A tryptophan, set in a helix among polar, charged and aliphatic neighbours, was the most distinctive residue of this site on bacterial holo-[acyl-carrier-protein] synthase. The binder was a nanobody of 118 residues, numbered here straight along the chain rather than by an antibody convention.

Target sequence: MLDIEIKGTGIDIIEVSRVNRLIDKYGDDFISKVFTENEWRYCSSKSNPSIHLSLRIAAKEAVAKALGWQKHSIPWKDIEYNVDDEVPKVILNGRLKALAVERGIHKIIVSGTHSKEYAVCNAIAVSK

Starting nanobody: QVQLQESGGGLVQPGGSLRLSCAASGSTFGILVMGWYRQVPGKERELVATIPTSGRTTFADSARGRFTISRGNAKNTVYLQMNNLKPEDTAVYYCWSWKVRGSGDATWGQGTQVTVSS

Here is the predicted structure of the unmutated complex.
Amino acid sequence: MLDIEIKGTGIDIIEVSRVNRLIDKYGDDFISKVFTENEWRYCSSKSNPSIHLSLRIAAKEAVAKALGWQKHSIPWKDIEYNVDDEVPKVILNGRLKALAVERGIHKIIVSGTHSKEYAVCNAIAVSK
Amino acid sequence: QVQLQESGGGLVQPGGSLRLSCAASGSTFGILVMGWYRQVPGKERELVATIPTSGRTTFADSARGRFTISRGNAKNTVYLQMNNLKPEDTAVYYCWSWKVRGSGDATWGQGTQVTVSS
């Protein structure tokens, strides 16, 4: 009855040090531009915010790739990486939600991990 | 090199109140988050509250509704107002700050004891 098709995949790896340099240079301006309020509240509550912030960037990059986003800049806040009950979930808004609907994408499955120096996330966009 | 100095801990009866203070000094430019953690003997350090330079404050469930967190006029001082204290709030309370410099290390204070006697 339900026919699930993979519509796209994406993977991204991010150096935590590169994210740290952006935060060091731009501070709250970078934070407010890239992360949703929910993401920032979660990451800033952790004792090592840098690795959690870096994972969100890797997730946003991976999701954008899986959706086939081809413009120069990702609307970063259109992709929210949410961790409830230890299962990561992606919430799409705005232009990326519209793209997902256009492509018949029902769900985006993500898995991410980090070390002290790197964050990596993959994304699988699936249909009905 | 950020230095954090906590004050305001002590002995209080159940139902009472305490106000903890944390002053940051040294290389304080670029601090993005300050807050409080606490540790009960034999347990891991746990979040109590955070206050970022921008955005919403965060509270652990055990603190919501009873505790408030605020910044002082100079913004390098953070206060934790603790009301309606309970014996389970007994812990060492640590001030915490985060700024990014290289590896993104956080800074911890030495801690202040809060004891709520039954």
């Amino acid at each position: 009855m339900l026919d699930i098709e993979i519509k796209g995949t994406g993977i991204d790896i991010i150096e935590v040090s590169r994210v740290n340099r952006l935060i060091d240079k731009y501070g709250d301006d970078f934070i407010s531009k890239v992360f949703t309020e929910n993401e920032w509240r979660y990451c800033s509550s952790k004792s090592n915010p840098s690795i959690h912030l870096s994972l969100r960037i890797a997730a946003k990059e991976a999701v954008a790739k899986a959706l086939g986003w081809q413009k120069h800049s990702i609307p970063w806040k259109d992709i929210e990486y949410n961790v409830d009950d230890e299962v990561p979930k992606v919430i799409l808004n705005g232009r990326l939600k519209a793209l997902a609907v256009e492509r018949g994408i029902h769900k985006i499955i993500v898995s991410g991990t980090h070390s002290k120096e790197y964050a990596v996330c993959n994304a699988i966009a699936v249909s009905k | 090199q950020v230095q954090l100095q906590e004050s305001g801990g002590g002995l209080v009866q159940p139902g009472g109140s305490l106000r903890l203070s944390c002053a940051a000094s040294g290389s304080t430019f670029g601090i993005l988050v300050m807050g409080w953690y606490r540790q009960v003997p034999g347990k891991e350090r746990e979040l109590v509250a955070t206050i970022p330079t921008s955005g919403r404050t965060t509270f652990a469930d055990s603190a919501r509704g009873r505790f408030t967190i605020s910044r002082g006029n100079a913004k390098n001082t953070v206060y934790l107002q603790m009301n309606n204290l309970k014996p389970e709030d007994t812990a060492v309370y640590y001030c915490w700050s985060w700024k990014v410099r290289g590896s993104g290390d956080a800074t911890w204070g030495q801690g202040t004891q809060v004891t709520v006697s039954s």

All structures and effects below came from comparing predicted complexes, and none was measured. Each variant added one replacement to the baseline, the best design up to that point.

At the start, the nanobody's V33, P52 and W98 lay against that tryptophan, target W40. CDR2 reached the target's D28 and E37, while CDR3 stretched from target N20, I23 and D24 to the loop residue S47 and the adjoining P49.

In terms of predicted binding, W96R in CDR3 made the nanobody far inferior to the baseline. The tryptophan had rested on target S47 and P49, and with arginine the complex could not be modelled reliably. A flexible, charged chain was presumably a poor substitute for a broad ring on this uncharged patch.

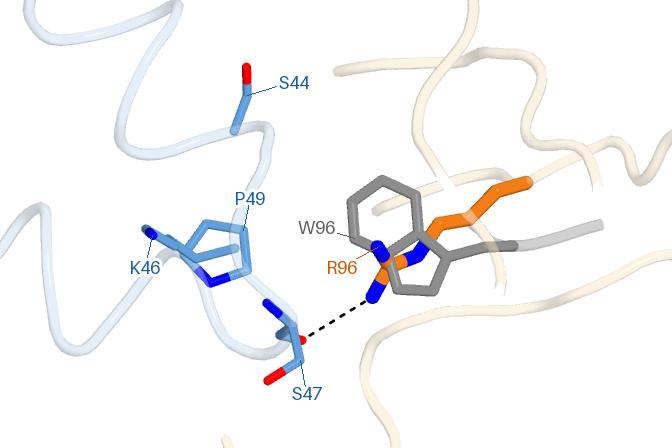
W96R near target S44, K46, S47 and P49, with the old side chain in gray, the new one in orange and target residues in blue. Dashes in these pictures mark polar contacts in a single prediction; the text goes by what most predictions agree on, which may be fewer bonds.

For D105Y, also in CDR3, the computed verdict was stabilizing for binding. The aspartate had made no lasting contact, whereas tyrosine lay against target S47 and N48. The nanobody also shifted: its framework Y37 gained hydrogen bonds to target S44, while its P52 and S54 lost their contacts with target W40. The benefit could have come from the ring, the removed charge or the new position. This variant became the baseline.

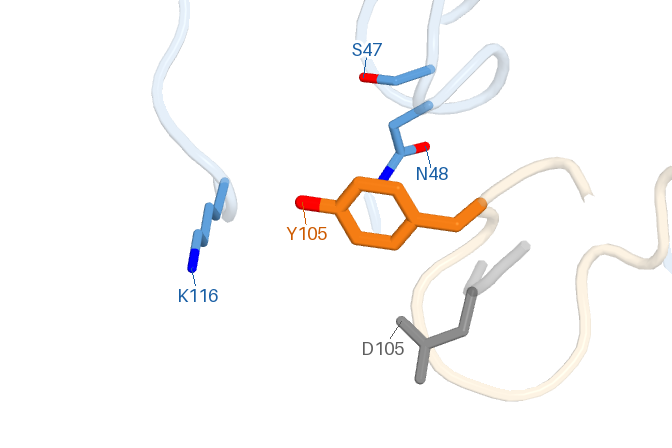
D105Y with target S47, N48 and K116.

In silico, V33I in CDR1 lowered affinity for the target. Both side chains touched target W40, but the nanobody's T50 lost its hydrogen bond to that residue. The extra carbon may have crowded a closely fitted spot, and valine stayed.

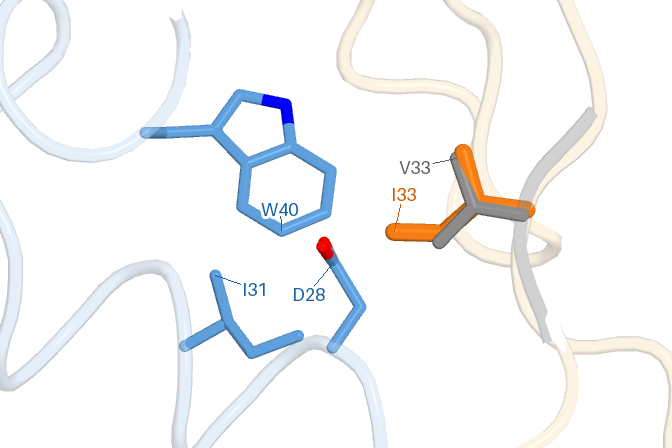
V33I with target D28, I31 and W40.

Relative to the baseline, W98Y weakened the predicted association. This CDR3 tryptophan had spanned target I23, I31, W40, P49, S50 and L53. Tyrosine retained W40 and P49 and hydrogen-bonded to S50, but no longer reached the aliphatic residues, and the nanobody's V100 and S103 also lost contacts. The new bond apparently could not repay the loss of hydrophobic coverage.

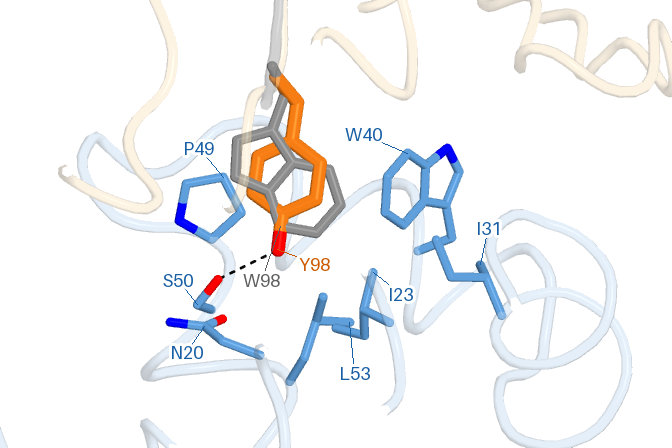
W98Y with target I23, I31, W40, P49, S50 and L53.

With S103A in place, the nanobody was predicted to bind about as well as before. This CDR3 position hydrogen-bonded to target N48 through its backbone, which alanine did equally well. The hydroxyl therefore seemed dispensable, though with nothing gained the baseline stood.

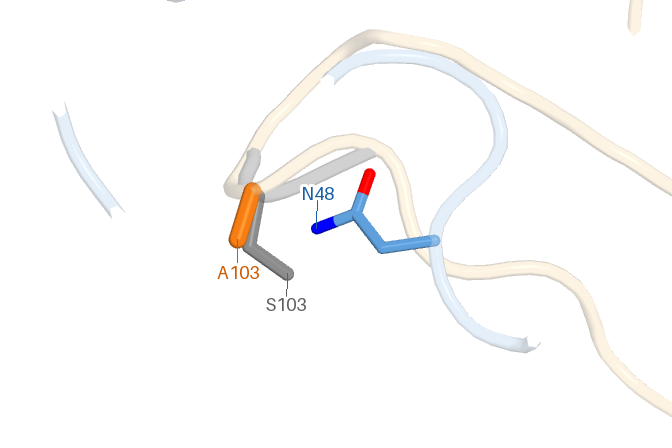
S103A beside target N48.

Once S54N was in the sequence, the expected affinity was lower. The CDR2 serine had nestled against target D28 and hydrogen-bonded to it, whereas asparagine only grazed it. The nanobody's R56 also lost salt bridges to target D28 and D29. Asparagine can donate hydrogen bonds too, but its longer side chain probably did not suit the spacing.

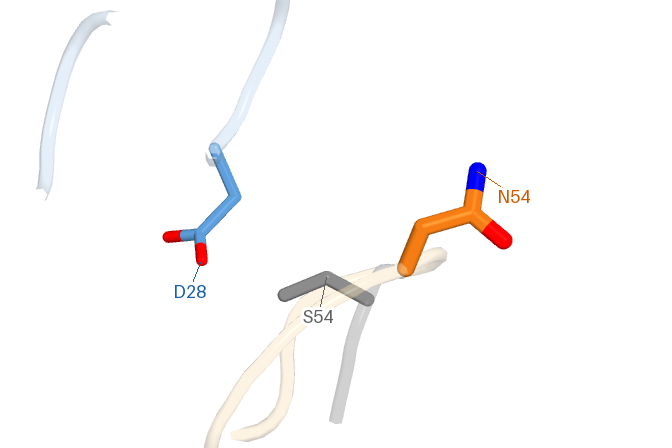
S54N beside target D28.

V100T left the nanobody on par with the baseline in modelled binding. The CDR3 valine had touched target N20, I23 and D24. Threonine, nearly the same shape, kept N20 and I23 and hydrogen-bonded to D24, while the nanobody's R101 lost its close packing with that aspartate. Gain and loss may have cancelled, and valine was retained.

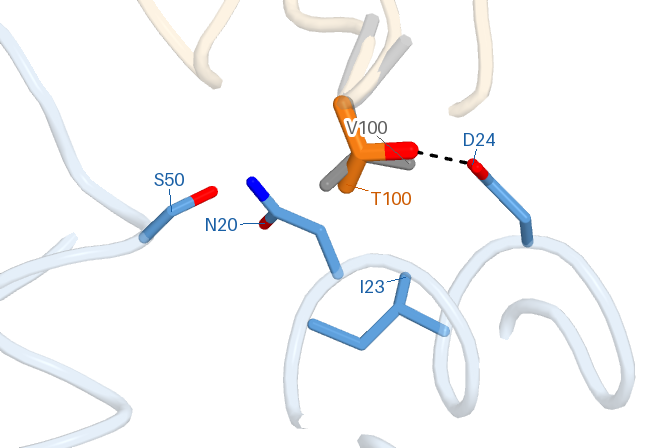
V100T with target N20, I23, D24 and S50.

T50V, the reverse exchange in CDR2, was computed to be destabilizing for binding. Threonine had hydrogen-bonded to target W40, while valine, lacking a hydroxyl, hardly met it. The nanobody's W96 also lost contact with target W40, and its A106 with target P49. Because the shape scarcely changed, the hydroxyl was the likely asset.

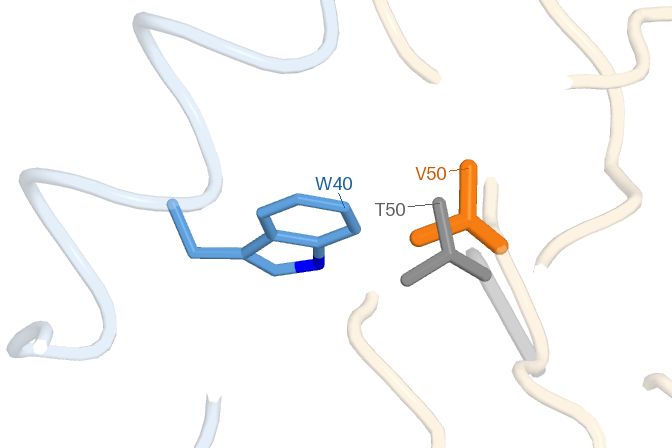
T50V beside target W40.

In the model, P52M in CDR2 did not appreciably alter affinity. Proline had touched target D28, and methionine extended to W40 as well. Meanwhile the nanobody's W96 lost its contact with target W40, and its R56 lost the salt bridge to target D29. The added reach seemed only to offset these losses, so the replacement was not kept.

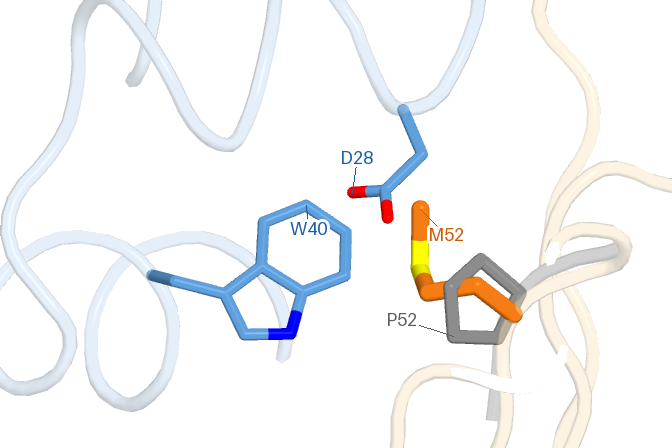
P52M with target D28 and W40.

Compared with the baseline, R101F in CDR3 weakened the modelled association. Arginine had both leaned on target D24 and formed a salt bridge with it, and phenylalanine kept only the nonpolar contact. Either the missing charge or a rigid ring beside a carboxylate could have been responsible, and this variant alone could not separate them.

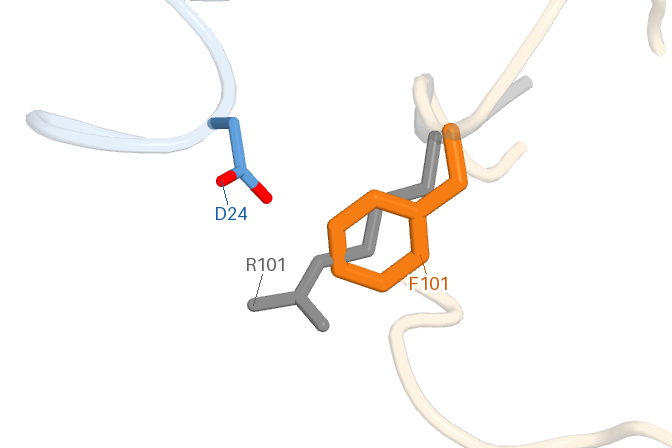
R101F beside target D24.

With P52F in place, the nanobody was expected to bind the target better. Where proline had reached only target D28, phenylalanine covered D28, I31 and W40. The nanobody's R56 lost its bridge to target D29, and its T58 lost contact with target E37. The ring plausibly outweighed this by filling the hydrophobic space beside W40 and reaching I31, which methionine had not. This variant became the baseline.

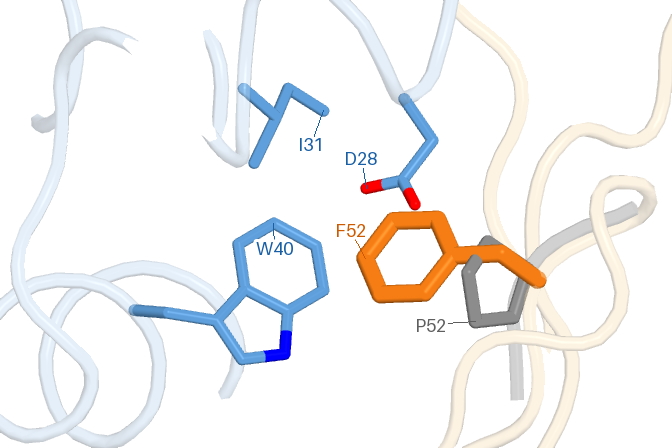
P52F with target D28, I31 and W40.

Once R101L was introduced, predicted affinity was essentially unchanged. Like phenylalanine, leucine stayed against target D24 without a salt bridge. Lost charge alone was thus an unlikely explanation for the earlier result, and the ring's shape may have mattered more, although the two were tested on different baselines. Arginine remained.

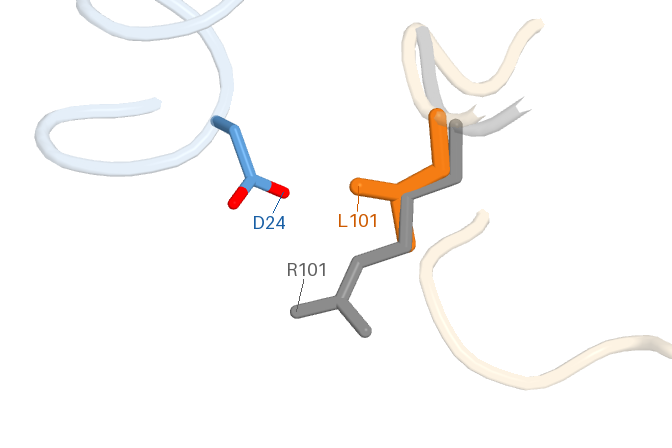
R101L beside target D24.

As for predicted binding, A106P in CDR3 made the nanobody superior to the baseline. Alanine had touched target P49 and shared a backbone hydrogen bond with target S47. Proline, which has no backbone NH, kept only the P49 contact. The contacts did not explain the gain, though proline may have stiffened the loop in a favorable shape. The replacement was carried forward.

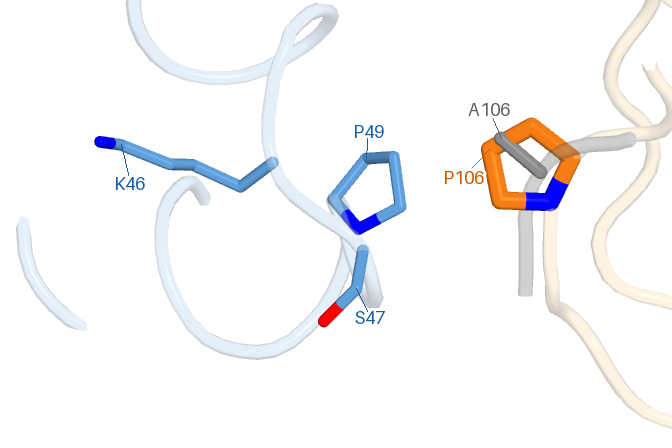
A106P with target K46, S47 and P49.

The modelled effect of F52I was destabilizing for binding. Isoleucine kept target D28 and W40 but fell short of I31. The nanobody's T58 gained contact with target R41, but its Y37, R56 and W96 lost interactions with target S44, D28 and W40, respectively. As with methionine, hydrophobicity without the ring's reach appeared insufficient, and phenylalanine stayed.

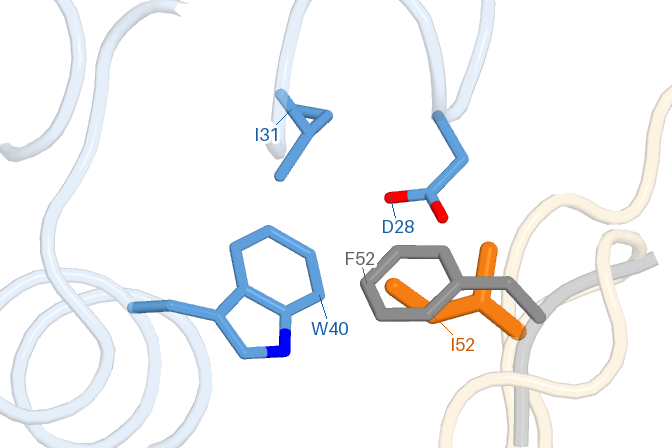
F52I with target D28, I31 and W40.

In silico, Y105Q made no real difference to affinity. Tyrosine had lain along target S47 and N48, while glutamine merely brushed S47. This suggested that the earlier gain from D105Y owed more to removing aspartate, or to the accompanying shift, than to the ring's contacts. The baseline kept tyrosine.

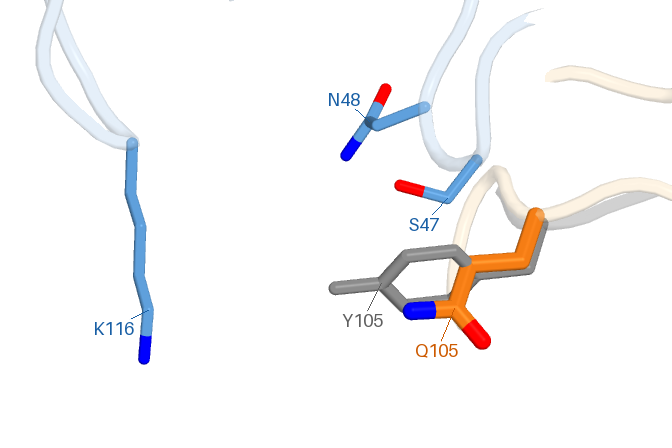
Y105Q with target S47, N48 and K116.

Relative to the baseline, V100F greatly weakened the predicted association. Phenylalanine touched the same target residues as valine, N20, I23 and D24, so the contacts did not account for the drop. Since threonine had been tolerated, a reasonable inference was that only a compact side chain fitted against this helix.

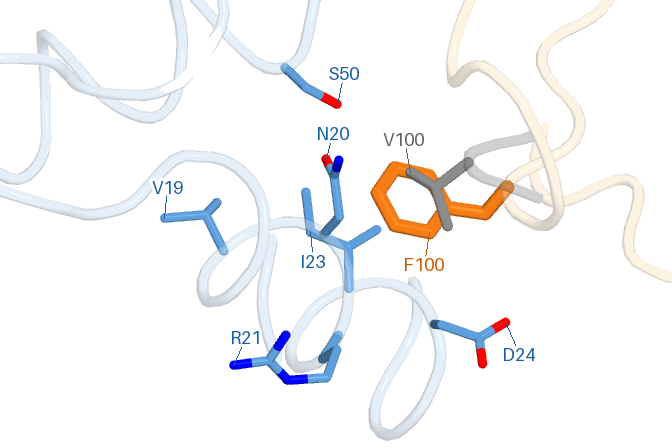
V100F with target V19, N20, R21, I23, D24 and S50.

With T28I in CDR1, the nanobody was modelled as binding about the same. Neither threonine nor isoleucine had a persistent contact with the target, so the added hydrophobicity presumably had nothing to act on. It was not adopted.

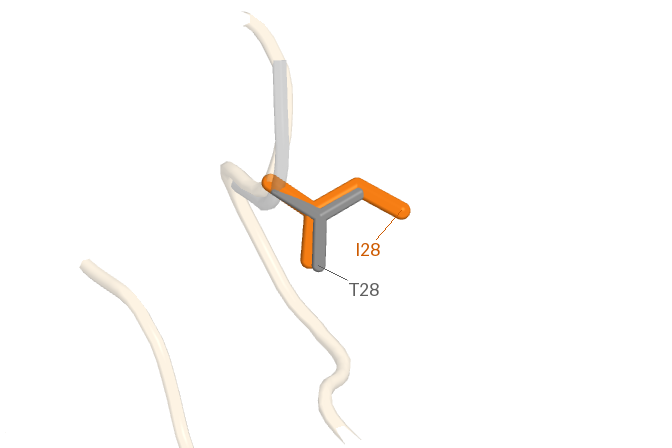
T28I, with no target residue near enough to be drawn.

Once K99R was made in CDR3, expected affinity was again unchanged. Although its neighbours in the loop engaged the target, neither lysine nor arginine did so steadily here. The exchange preserved the charge and offered no evident advantage, so lysine stayed.

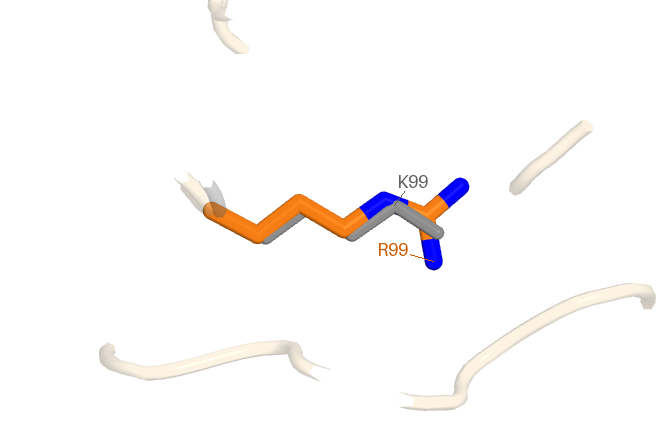
K99R, with no target residue within drawing range.

The best design overall was D105Y/P52F/A106P. It was predicted to bind far better than the starting nanobody, and its interface was modelled with confidence.

Final nanobody: QVQLQESGGGLVQPGGSLRLSCAASGSTFGILVMGWYRQVPGKERELVATIFTSGRTTFADSARGRFTISRGNAKNTVYLQMNNLKPEDTAVYYCWSWKVRGSGYPTWGQGTQVTVSS

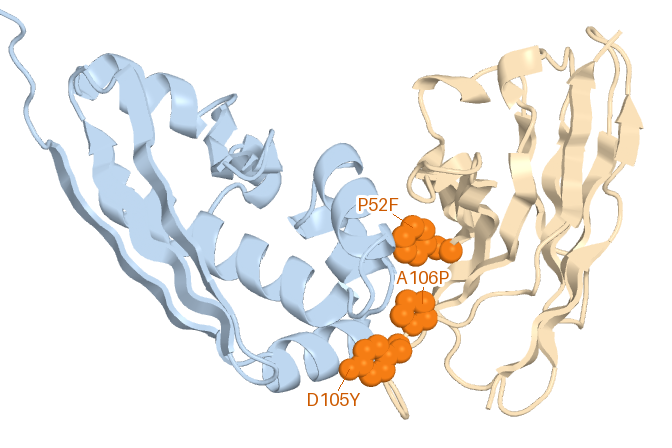
The whole final complex, with the target in pale blue, the nanobody in pale orange and the side chains that differ from the start as orange spheres.

Taken together, the predictions favored surrounding target W40 and its hydrophobic neighbours with large aromatic side chains: the nanobody's W96, W98 and F52, the last also reaching target I31. Smaller residues around them needed a close fit, with valine preferred at nanobody position 33 and short hydroxyl side chains at 50 and 54, facing target W40 and D28. Nanobody position 100, against target N20, I23 and D24, favored a compact residue such as valine or threonine.

Near target S47 to P49, the predictions favored proline at nanobody position 106 and an uncharged residue at 105. The nanobody's Y37, R56 and R64 supplied further polar contacts to target S44, D28 and E37, though none was tested by replacement. The salt bridge from nanobody position 101 to target D24 appeared optional, and the conservative or peripheral replacements at 28, 99 and 103 changed little. The choices to avoid, by these predictions, were above all arginine at nanobody position 96 and a bulky ring at 100, and also a smaller ring at 98, phenylalanine at 101, longer side chains at 33 or 54, and loss of the hydroxyl at 50.